Interviewer: A loop tyrosine, with an arginine beside it, stands out in this site on a tetratricopeptide repeat protein from Actinomycetes. The binder is an antibody Fv, its heavy chain (HC) and light chain (LC) each numbered sequentially.

Target: MDSYDAFRKAEELLDSRYPRDAVRVVRRVLDEEPGNAAAWELLGRAHFAAAQLKPAEDAFRRLIELEPTSGWAHTALGLALDRQSRPDEAATMHRLATAMGESPRDTTRVDLVEHDHRD

Starting design: VH: QVQLVQSGAEVKKPGSSVKVSCKASGYTFTSYSMNWVRQAPGQGLEYLGIILAIYDLQNYNEKFKGRVTITADKSTSTAYMELSSLRSEDTAVYYCARDVKRLFSKEYTVAVWGQGTMVTVSS VL: DVVMTQSPLSLPVTLGQPASISCRSSQSLLYLDGKSSLYWFQQRPGQSPRRLIYQASNRASGVPDRFSGSGSGTDFTLKISRVEAEDVGVYYCMQDIEFPDTFGQGTKLEIK

Here is the predicted structure of the unmutated complex.
Amino acid sequence: MDSYDAFRKAEELLDSRYPRDAVRVVRRVLDEEPGNAAAWELLGRAHFAAAQLKPAEDAFRRLIELEPTSGWAHTALGLALDRQSRPDEAATMHRLATAMGESPRDTTRVDLVEHDHRD
Amino acid sequence: QVQLVQSGAEVKKPGSSVKVSCKASGYTFTSYSMNWVRQAPGQGLEYLGIILAIYDLQNYNEKFKGRVTITADKSTSTAYMELSSLRSEDTAVYYCARDVKRLFSKEYTVAVWGQGTMVTVSS
Amino acid sequence: DVVMTQSPLSLPVTLGQPASISCRSSQSLLYLDGKSSLYWFQQRPGQSPRRLIYQASNRASGVPDRFSGSGSGTDFTLKISRVEAEDVGVYYCMQDIEFPDTFGQGTKLEIK
């Protein structure tokens, strides 16, 4: 299974509430593409959904290294820290995300090749 | 038309097992997860677990400590929930419920529930 | 497990009057998409549960606009602007931020 197919499978496993299996599949993508920001994001999402909060934090920190101005990535890190009862660190991340989120416009139209009127 | 039809009511003795069936029709069975939920008489809802039949993947509420087993038969589009070592507190209506999310699609649909199966555990 | 606490557990209401049900979670339900993983279900007498609200505030298809959900994080409210006879039943909040999904105790809405 190539990296595109593996990434898609991991997305669907996560959306179907199988986050532990999604972690295993997306790690195969990262073994071959360690600089793939989208795969780090998916790994962090899968770990977060599995309540594996330290691994989720680690994935989101890696994502921030690759995309340092991503407001979403800082929000995600803040949420992972909140669930680890680390409120001061989380507040710092949420403040950074707010500052970065004030730069983007109404964002529902910035998905990849998504049709805006579909759900 | 989408339907989930469950097997009929059962009366069981403590220590025995029950297997409830949920036959799906009107949609592609393997494209959706199937959830199992129960409701004791006069009580609230309690989640048991989920199966994604295309991959034979299950996840269970640990409260049941391996007493619950969820399976599916793709050839008959039927999900099963088996609860072993029955106790009187397992007396409940058991529901299957199809998830709204279709696998490999951005499509979301209406949630569908089975009619419920009453399982009574008494001596 | 995430604990969901509803209040009130019994809610007698006069026809045509508003109703409000509170749900509180033991941890934040705020998910990575900025939405709360909080759902409201209705169970009419003798029927299977039916989803009313998803992601705290979005009405499911076919749900009348007299139903509305609000709240974020840990504190959520379901409101019925004008109670009708068909609204009799038990209402449950549910979370799916952390497996297993867990439900509130239920709020029995009755016409007095």

How do they meet?

Designer: All structures and binding effects here are computed predictions rather than laboratory measurements. HC residues gather around target Tyr18, both chains engage target Arg17, and the LC lies against the target helices carrying Phe48 and Arg83.

Interviewer: What does LC Gln27→Tyr do?

Designer: It is predicted to be tolerated, with no clear gain. Glutamine hydrogen-bonds to target Arg83, whereas tyrosine finds no lasting partner as the binder shifts. That bond seems dispensable. The starting design remains the parent, on which mutations are made.

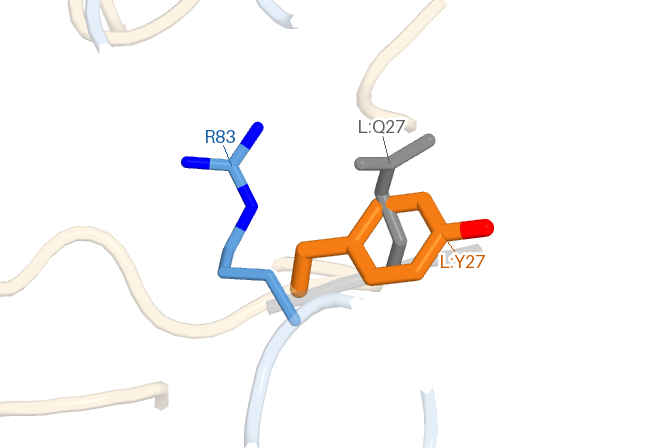
LC Gln27→Tyr is shown with target Arg83, the old side chain in gray, the new in orange and the target in blue. Throughout, dashed lines are the polar contacts of just the one model drawn; a bond that most other predictions lack is treated as absent in the text.

Interviewer: And HC Ser33→Gly with HC Leu57→Ile?

Designer: That design is a poorer predicted binder and is dropped. Ser33 only grazes target Ser16 and Tyr18, while Leu57 rests against target Tyr18 and Asp21, with a backbone hydrogen bond to Tyr18. The variant cannot be placed reliably, and either mutation could be responsible.

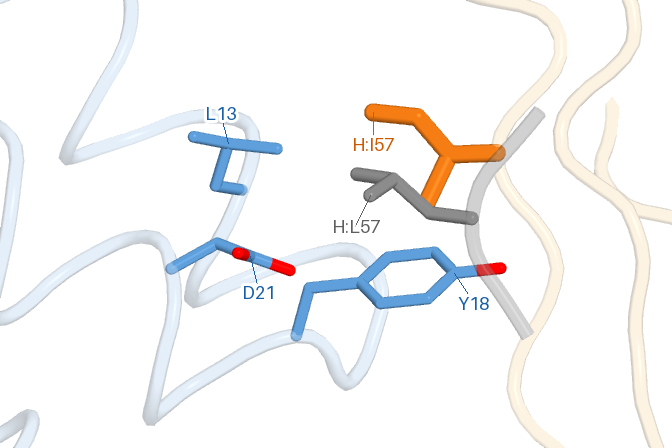
HC Leu57→Ile is shown with target Leu13, Tyr18 and Asp21.

Interviewer: What about LC Ile97→Ala?

Designer: It is expected to reduce affinity, so the parent stays. Isoleucine brushes target Phe48, Ala49 and Arg83, and with alanine the binding arrangement is uncertain. Even loosely fitted bulk may be useful here.

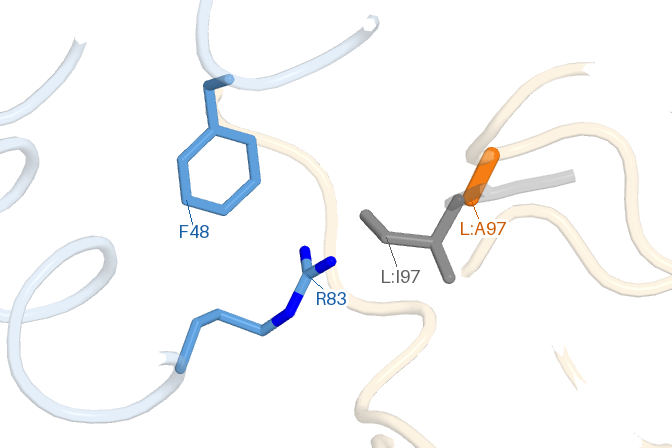
LC Ile97→Ala appears with target Phe48 and Arg83.

Interviewer: How do HC Asn35→Gln and HC Leu52→Trp fare together?

Designer: The calculation disfavors them, and neither is kept. Asn35 hydrogen-bonds to target Arg17, and Leu52 meets target Tyr18 through packing and a backbone hydrogen bond. Larger replacements might crowd this loop, but the new contacts are uncertain and the effects inseparable.

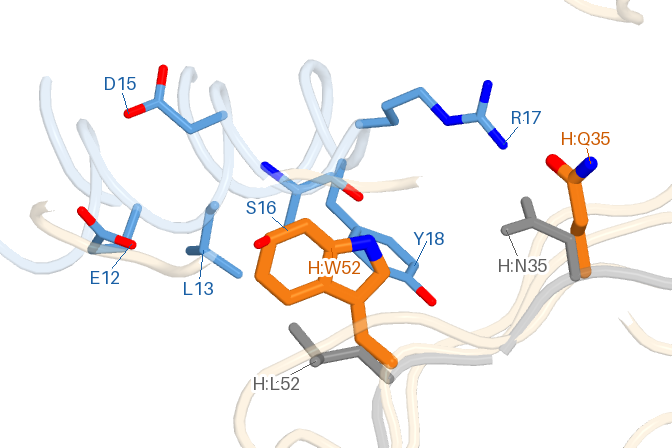
HC Asn35→Gln and Leu52→Trp are overlaid on the parent's pose, with target Ser16, Arg17 and Tyr18.

Interviewer: What happens with LC Leu32→Val?

Designer: The modelled interface deteriorates sharply. Leucine nestles among target Arg45, Phe48, Phe60, Ala76 and Leu79, with a backbone hydrogen bond to target Trp72. Valine gives no dependable pose, perhaps because it is too short to fill this largely hydrophobic pocket. Leucine stays.

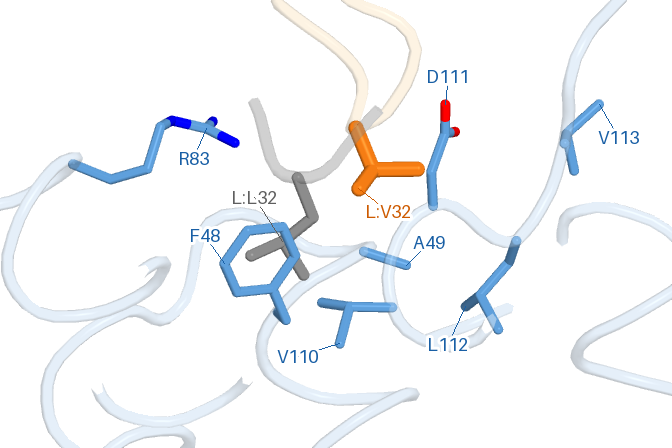
LC Leu32→Val is drawn with target residues including Phe48, Ala49 and Arg83.

Interviewer: And LC Glu98→Arg?

Designer: It is predicted to be severely damaging and is discarded. Glutamate lies against target Ala51 and forms a salt bridge with target Arg83. The new geometry is unresolved, but reversing the charge plausibly turns attraction into repulsion.

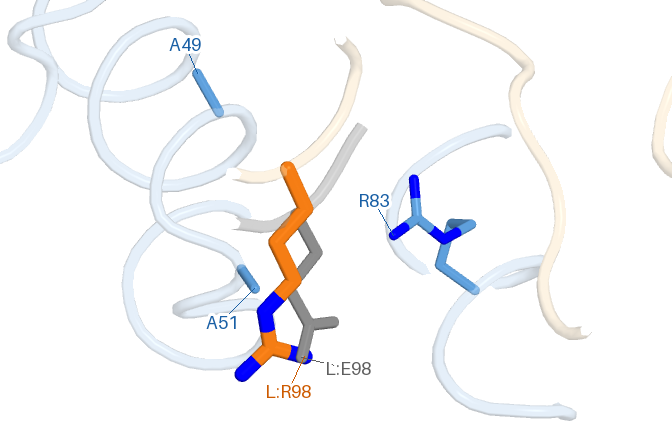
LC Glu98→Arg appears with target Ala49, Ala51 and Arg83.

Interviewer: What of HC Lys101→Ala plus HC Lys106→Gln?

Designer: This is a far poorer predicted binder, so both lysines remain. Lys101 makes a salt bridge to target Glu12, while Lys106 has no consistent partner. Losing the bridge is a reasonable explanation, though neither mutation is isolated and the variant's placement is unclear.

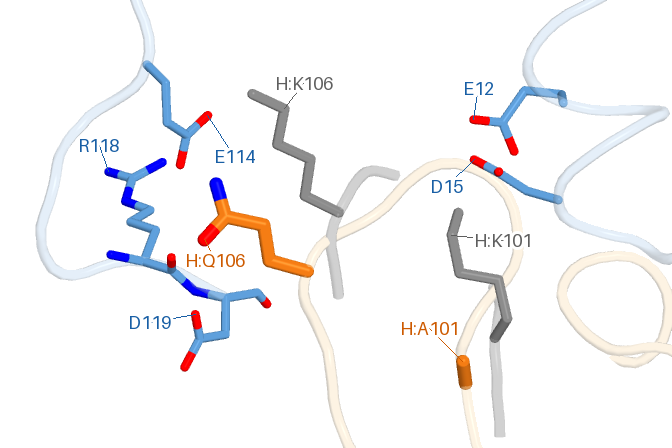
HC Lys101→Ala and Lys106→Gln are overlaid on the parent's pose, with target residues including Glu12 and Asp15.

Interviewer: And HC Ile50→Trp with HC Lys106→Tyr?

Designer: The pair is strongly disfavored by the calculation and set aside. Ile50 sits against target Tyr18, where tryptophan may not fit. No trustworthy pose confirms that, and Lys106, despite lacking a stable contact, changes in both this design and the previous one, so it could matter too.

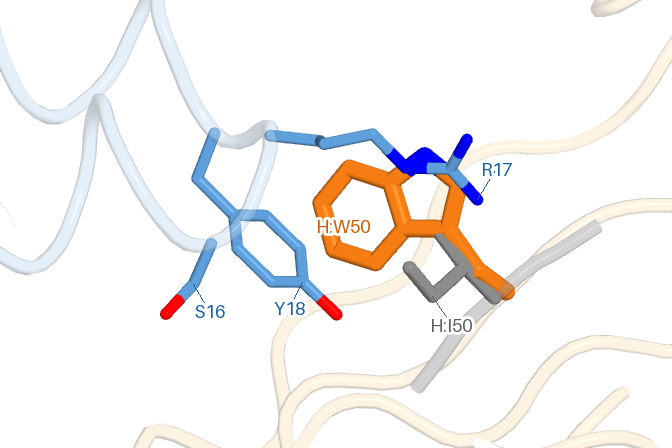
HC Ile50→Trp is overlaid on the parent's pose, with target Ser16, Arg17 and Tyr18.

Interviewer: How does HC Asn59→Val fare?

Designer: It is expected to reduce affinity greatly, so asparagine stays. Asn59 only skims target Arg17 and Tyr18, and valine's contacts cannot be assigned. The contacts don't explain so large a loss.

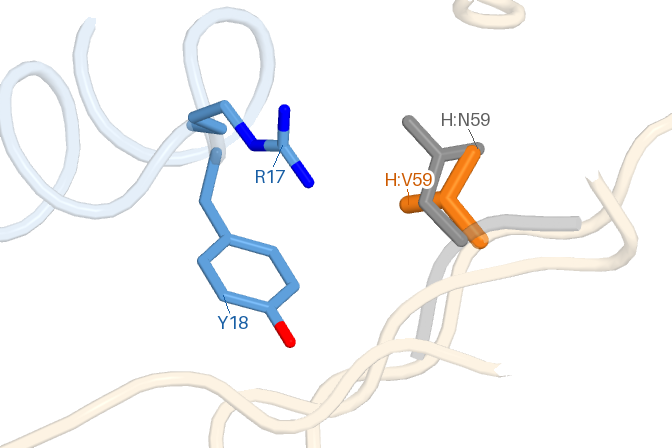
HC Asn59→Val is overlaid on the parent's pose, with target Arg17 and Tyr18.

Interviewer: What if LC Leu32→Val comes with LC Asp96→Ser?

Designer: The modelled interface again deteriorates sharply, and the parent stands. Leu32 fills the pocket by target Phe48, while Asp96 lightly touches target Arg17. No convincing arrangement emerges for the variant. Valine alone already causes a large predicted loss, and serine doesn't rescue it.

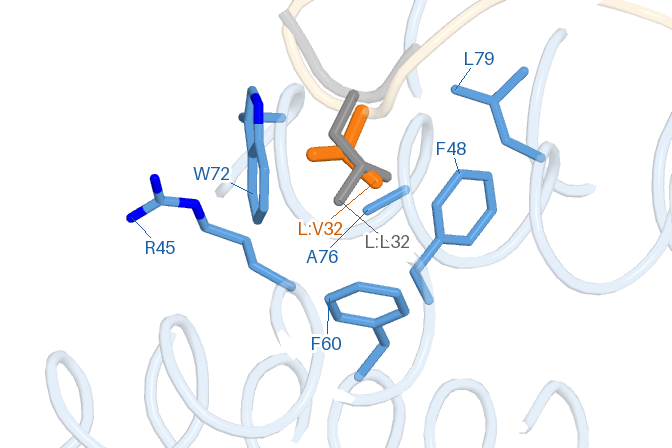
LC Leu32→Val is overlaid on the parent's pose, with target Arg45, Phe48, Phe60, Trp72, Ala76 and Leu79.

Interviewer: What about LC Ile97→Phe?

Designer: It is predicted to be advantageous, and this design becomes the parent. Where isoleucine only brushes the surface, phenylalanine packs against target Phe48 and Arg83. An aromatic ring can suit both another ring and arginine's flat, charged end. The binder shifts, losing the LC Gln27 bond to target Arg83 and LC Leu30's contact with target Leu79, but the new packing apparently outweighs that.

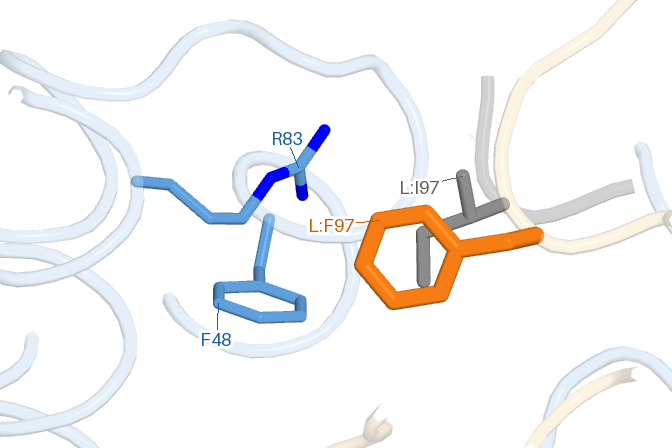
LC Ile97→Phe appears with target Phe48 and Arg83.

Interviewer: And HC Leu57→Val?

Designer: It is predicted to be tolerated, about level with the parent, and isn't adopted. Valine still lies against target Tyr18 and Asp21 but loses the backbone hydrogen bond. As the pose shifts, backbone hydrogen bonds form from HC Ile51 to target Tyr18 and from LC Leu32 to target Arg105, possibly compensating.

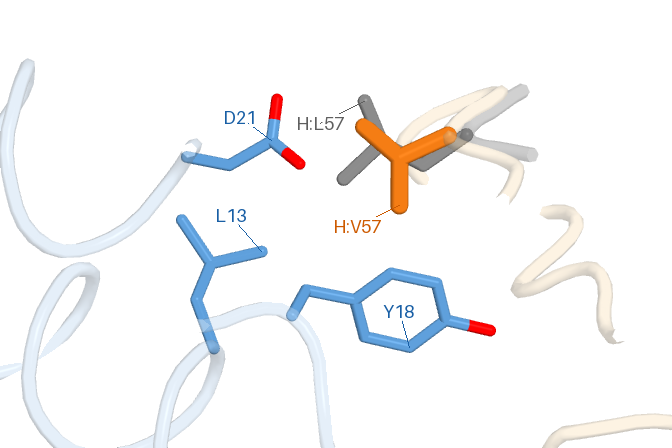
HC Leu57→Val is shown with target Leu13, Tyr18 and Asp21.

Interviewer: What does LC Asp101→Trp do?

Designer: The calculation strongly disfavors it, so aspartate remains. Asp101 forms a salt bridge with target Arg17, and with tryptophan the binder has no reliable placement. Lost charge, added bulk or both could account for that.

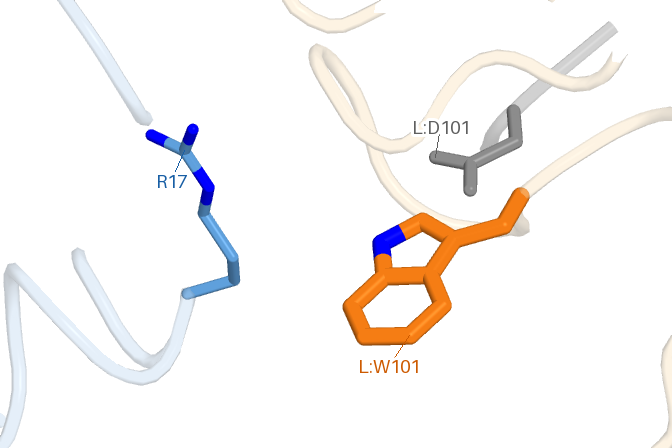
LC Asp101→Trp is drawn with target Arg17.

Interviewer: And HC Leu103→Arg?

Designer: It is expected to enhance affinity greatly and joins LC Phe97 in the parent. Leucine rests on target Glu12, whereas arginine lies against target Asp15 and Val113. A positive side chain probably suits this acidic neighborhood, although no salt bridge is seen for it.

The binder also shifts. HC Ser33 gains a hydrogen bond to the backbone of target Ser16, while HC Tyr47 hydrogen-bonds to target Arg17 and HC Ile50 packs against it. HC Phe104 loses its hold on target Glu12. Some of the benefit may come from this rearrangement.

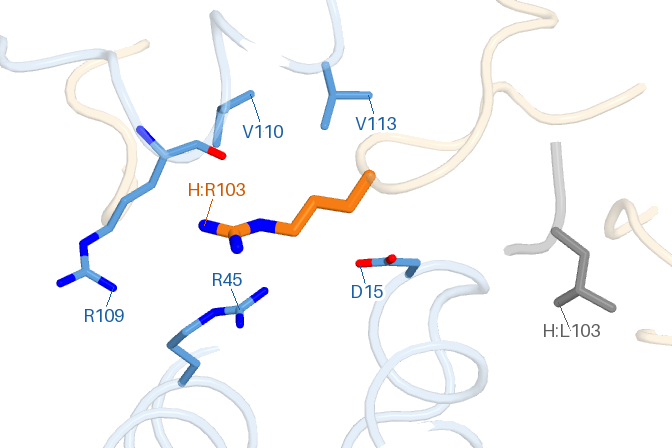
HC Leu103→Arg is shown with the old binder overlaid on the new pose, alongside target residues including Asp15 and Val113.

Interviewer: How about HC Gln58→Ile with LC Tyr31→Asp?

Designer: That design is a better predicted binder, and both mutations are kept. HC position 58 grazes target Tyr18 before and after. LC Tyr31 packs against target Phe48 and Ala49, whereas aspartate only skims Phe48 and Leu79. With another shift, HC Arg102 settles against target Asp15 and HC Phe104 against target Leu42. These gains may outweigh the lost ring, but neither mutation can be credited alone.

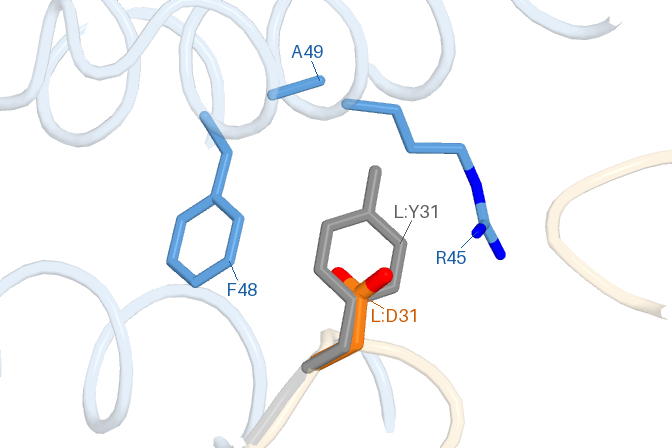
LC Tyr31→Asp appears with target Arg45, Phe48 and Ala49.

Interviewer: Which design is best overall?

Designer: The one combining HC Gln58→Ile and Leu103→Arg with LC Tyr31→Asp and Ile97→Phe. It is a far better predicted binder than the start, with a confidently modelled interface.

Final design: VH: QVQLVQSGAEVKKPGSSVKVSCKASGYTFTSYSMNWVRQAPGQGLEYLGIILAIYDLINYNEKFKGRVTITADKSTSTAYMELSSLRSEDTAVYYCARDVKRRFSKEYTVAVWGQGTMVTVSS VL: DVVMTQSPLSLPVTLGQPASISCRSSQSLLDLDGKSSLYWFQQRPGQSPRRLIYQASNRASGVPDRFSGSGSGTDFTLKISRVEAEDVGVYYCMQDFEFPDTFGQGTKLEIK

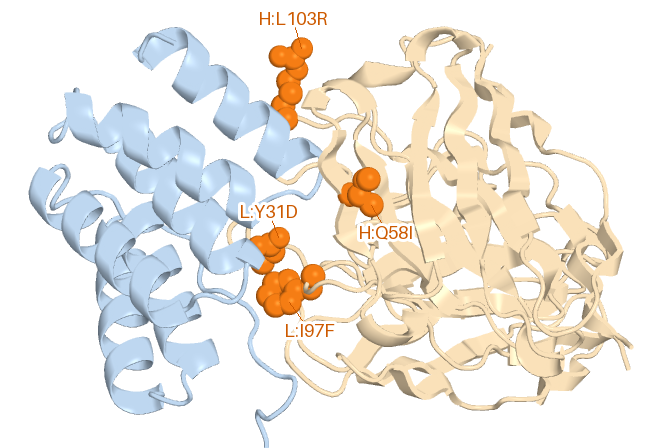
The whole final complex is shown with the target pale blue, the binder pale orange and side chains that differ from the start as orange spheres.

Interviewer: So what does this target want from a binder?

Designer: On the helices, the predictions favor leucine at LC 32 in the hydrophobic pocket, an aromatic ring at LC 97 against target Phe48 and Arg83, and a negative charge at LC 98 facing that arginine.

At the loop, they favor LC Asp101 and the hydrogen-bonding HC Asn35 and Tyr47 around target Arg17, with medium-sized aliphatic side chains at HC 50, 52 and 57 around target Tyr18. Near the target's acidic Glu12 and Asp15, they favor arginine at HC 103, although HC Tyr55, Arg102 and Phe104 carry those contacts in the final model.

They argue against shortening LC Leu32 or shrinking LC 97, removing the acidic partners of the target's arginines, and putting valine at HC 59. Less certainly, since the mutations come in pairs, they also disfavor tryptophan beside target Tyr18 and the loss of HC Lys101 and Lys106.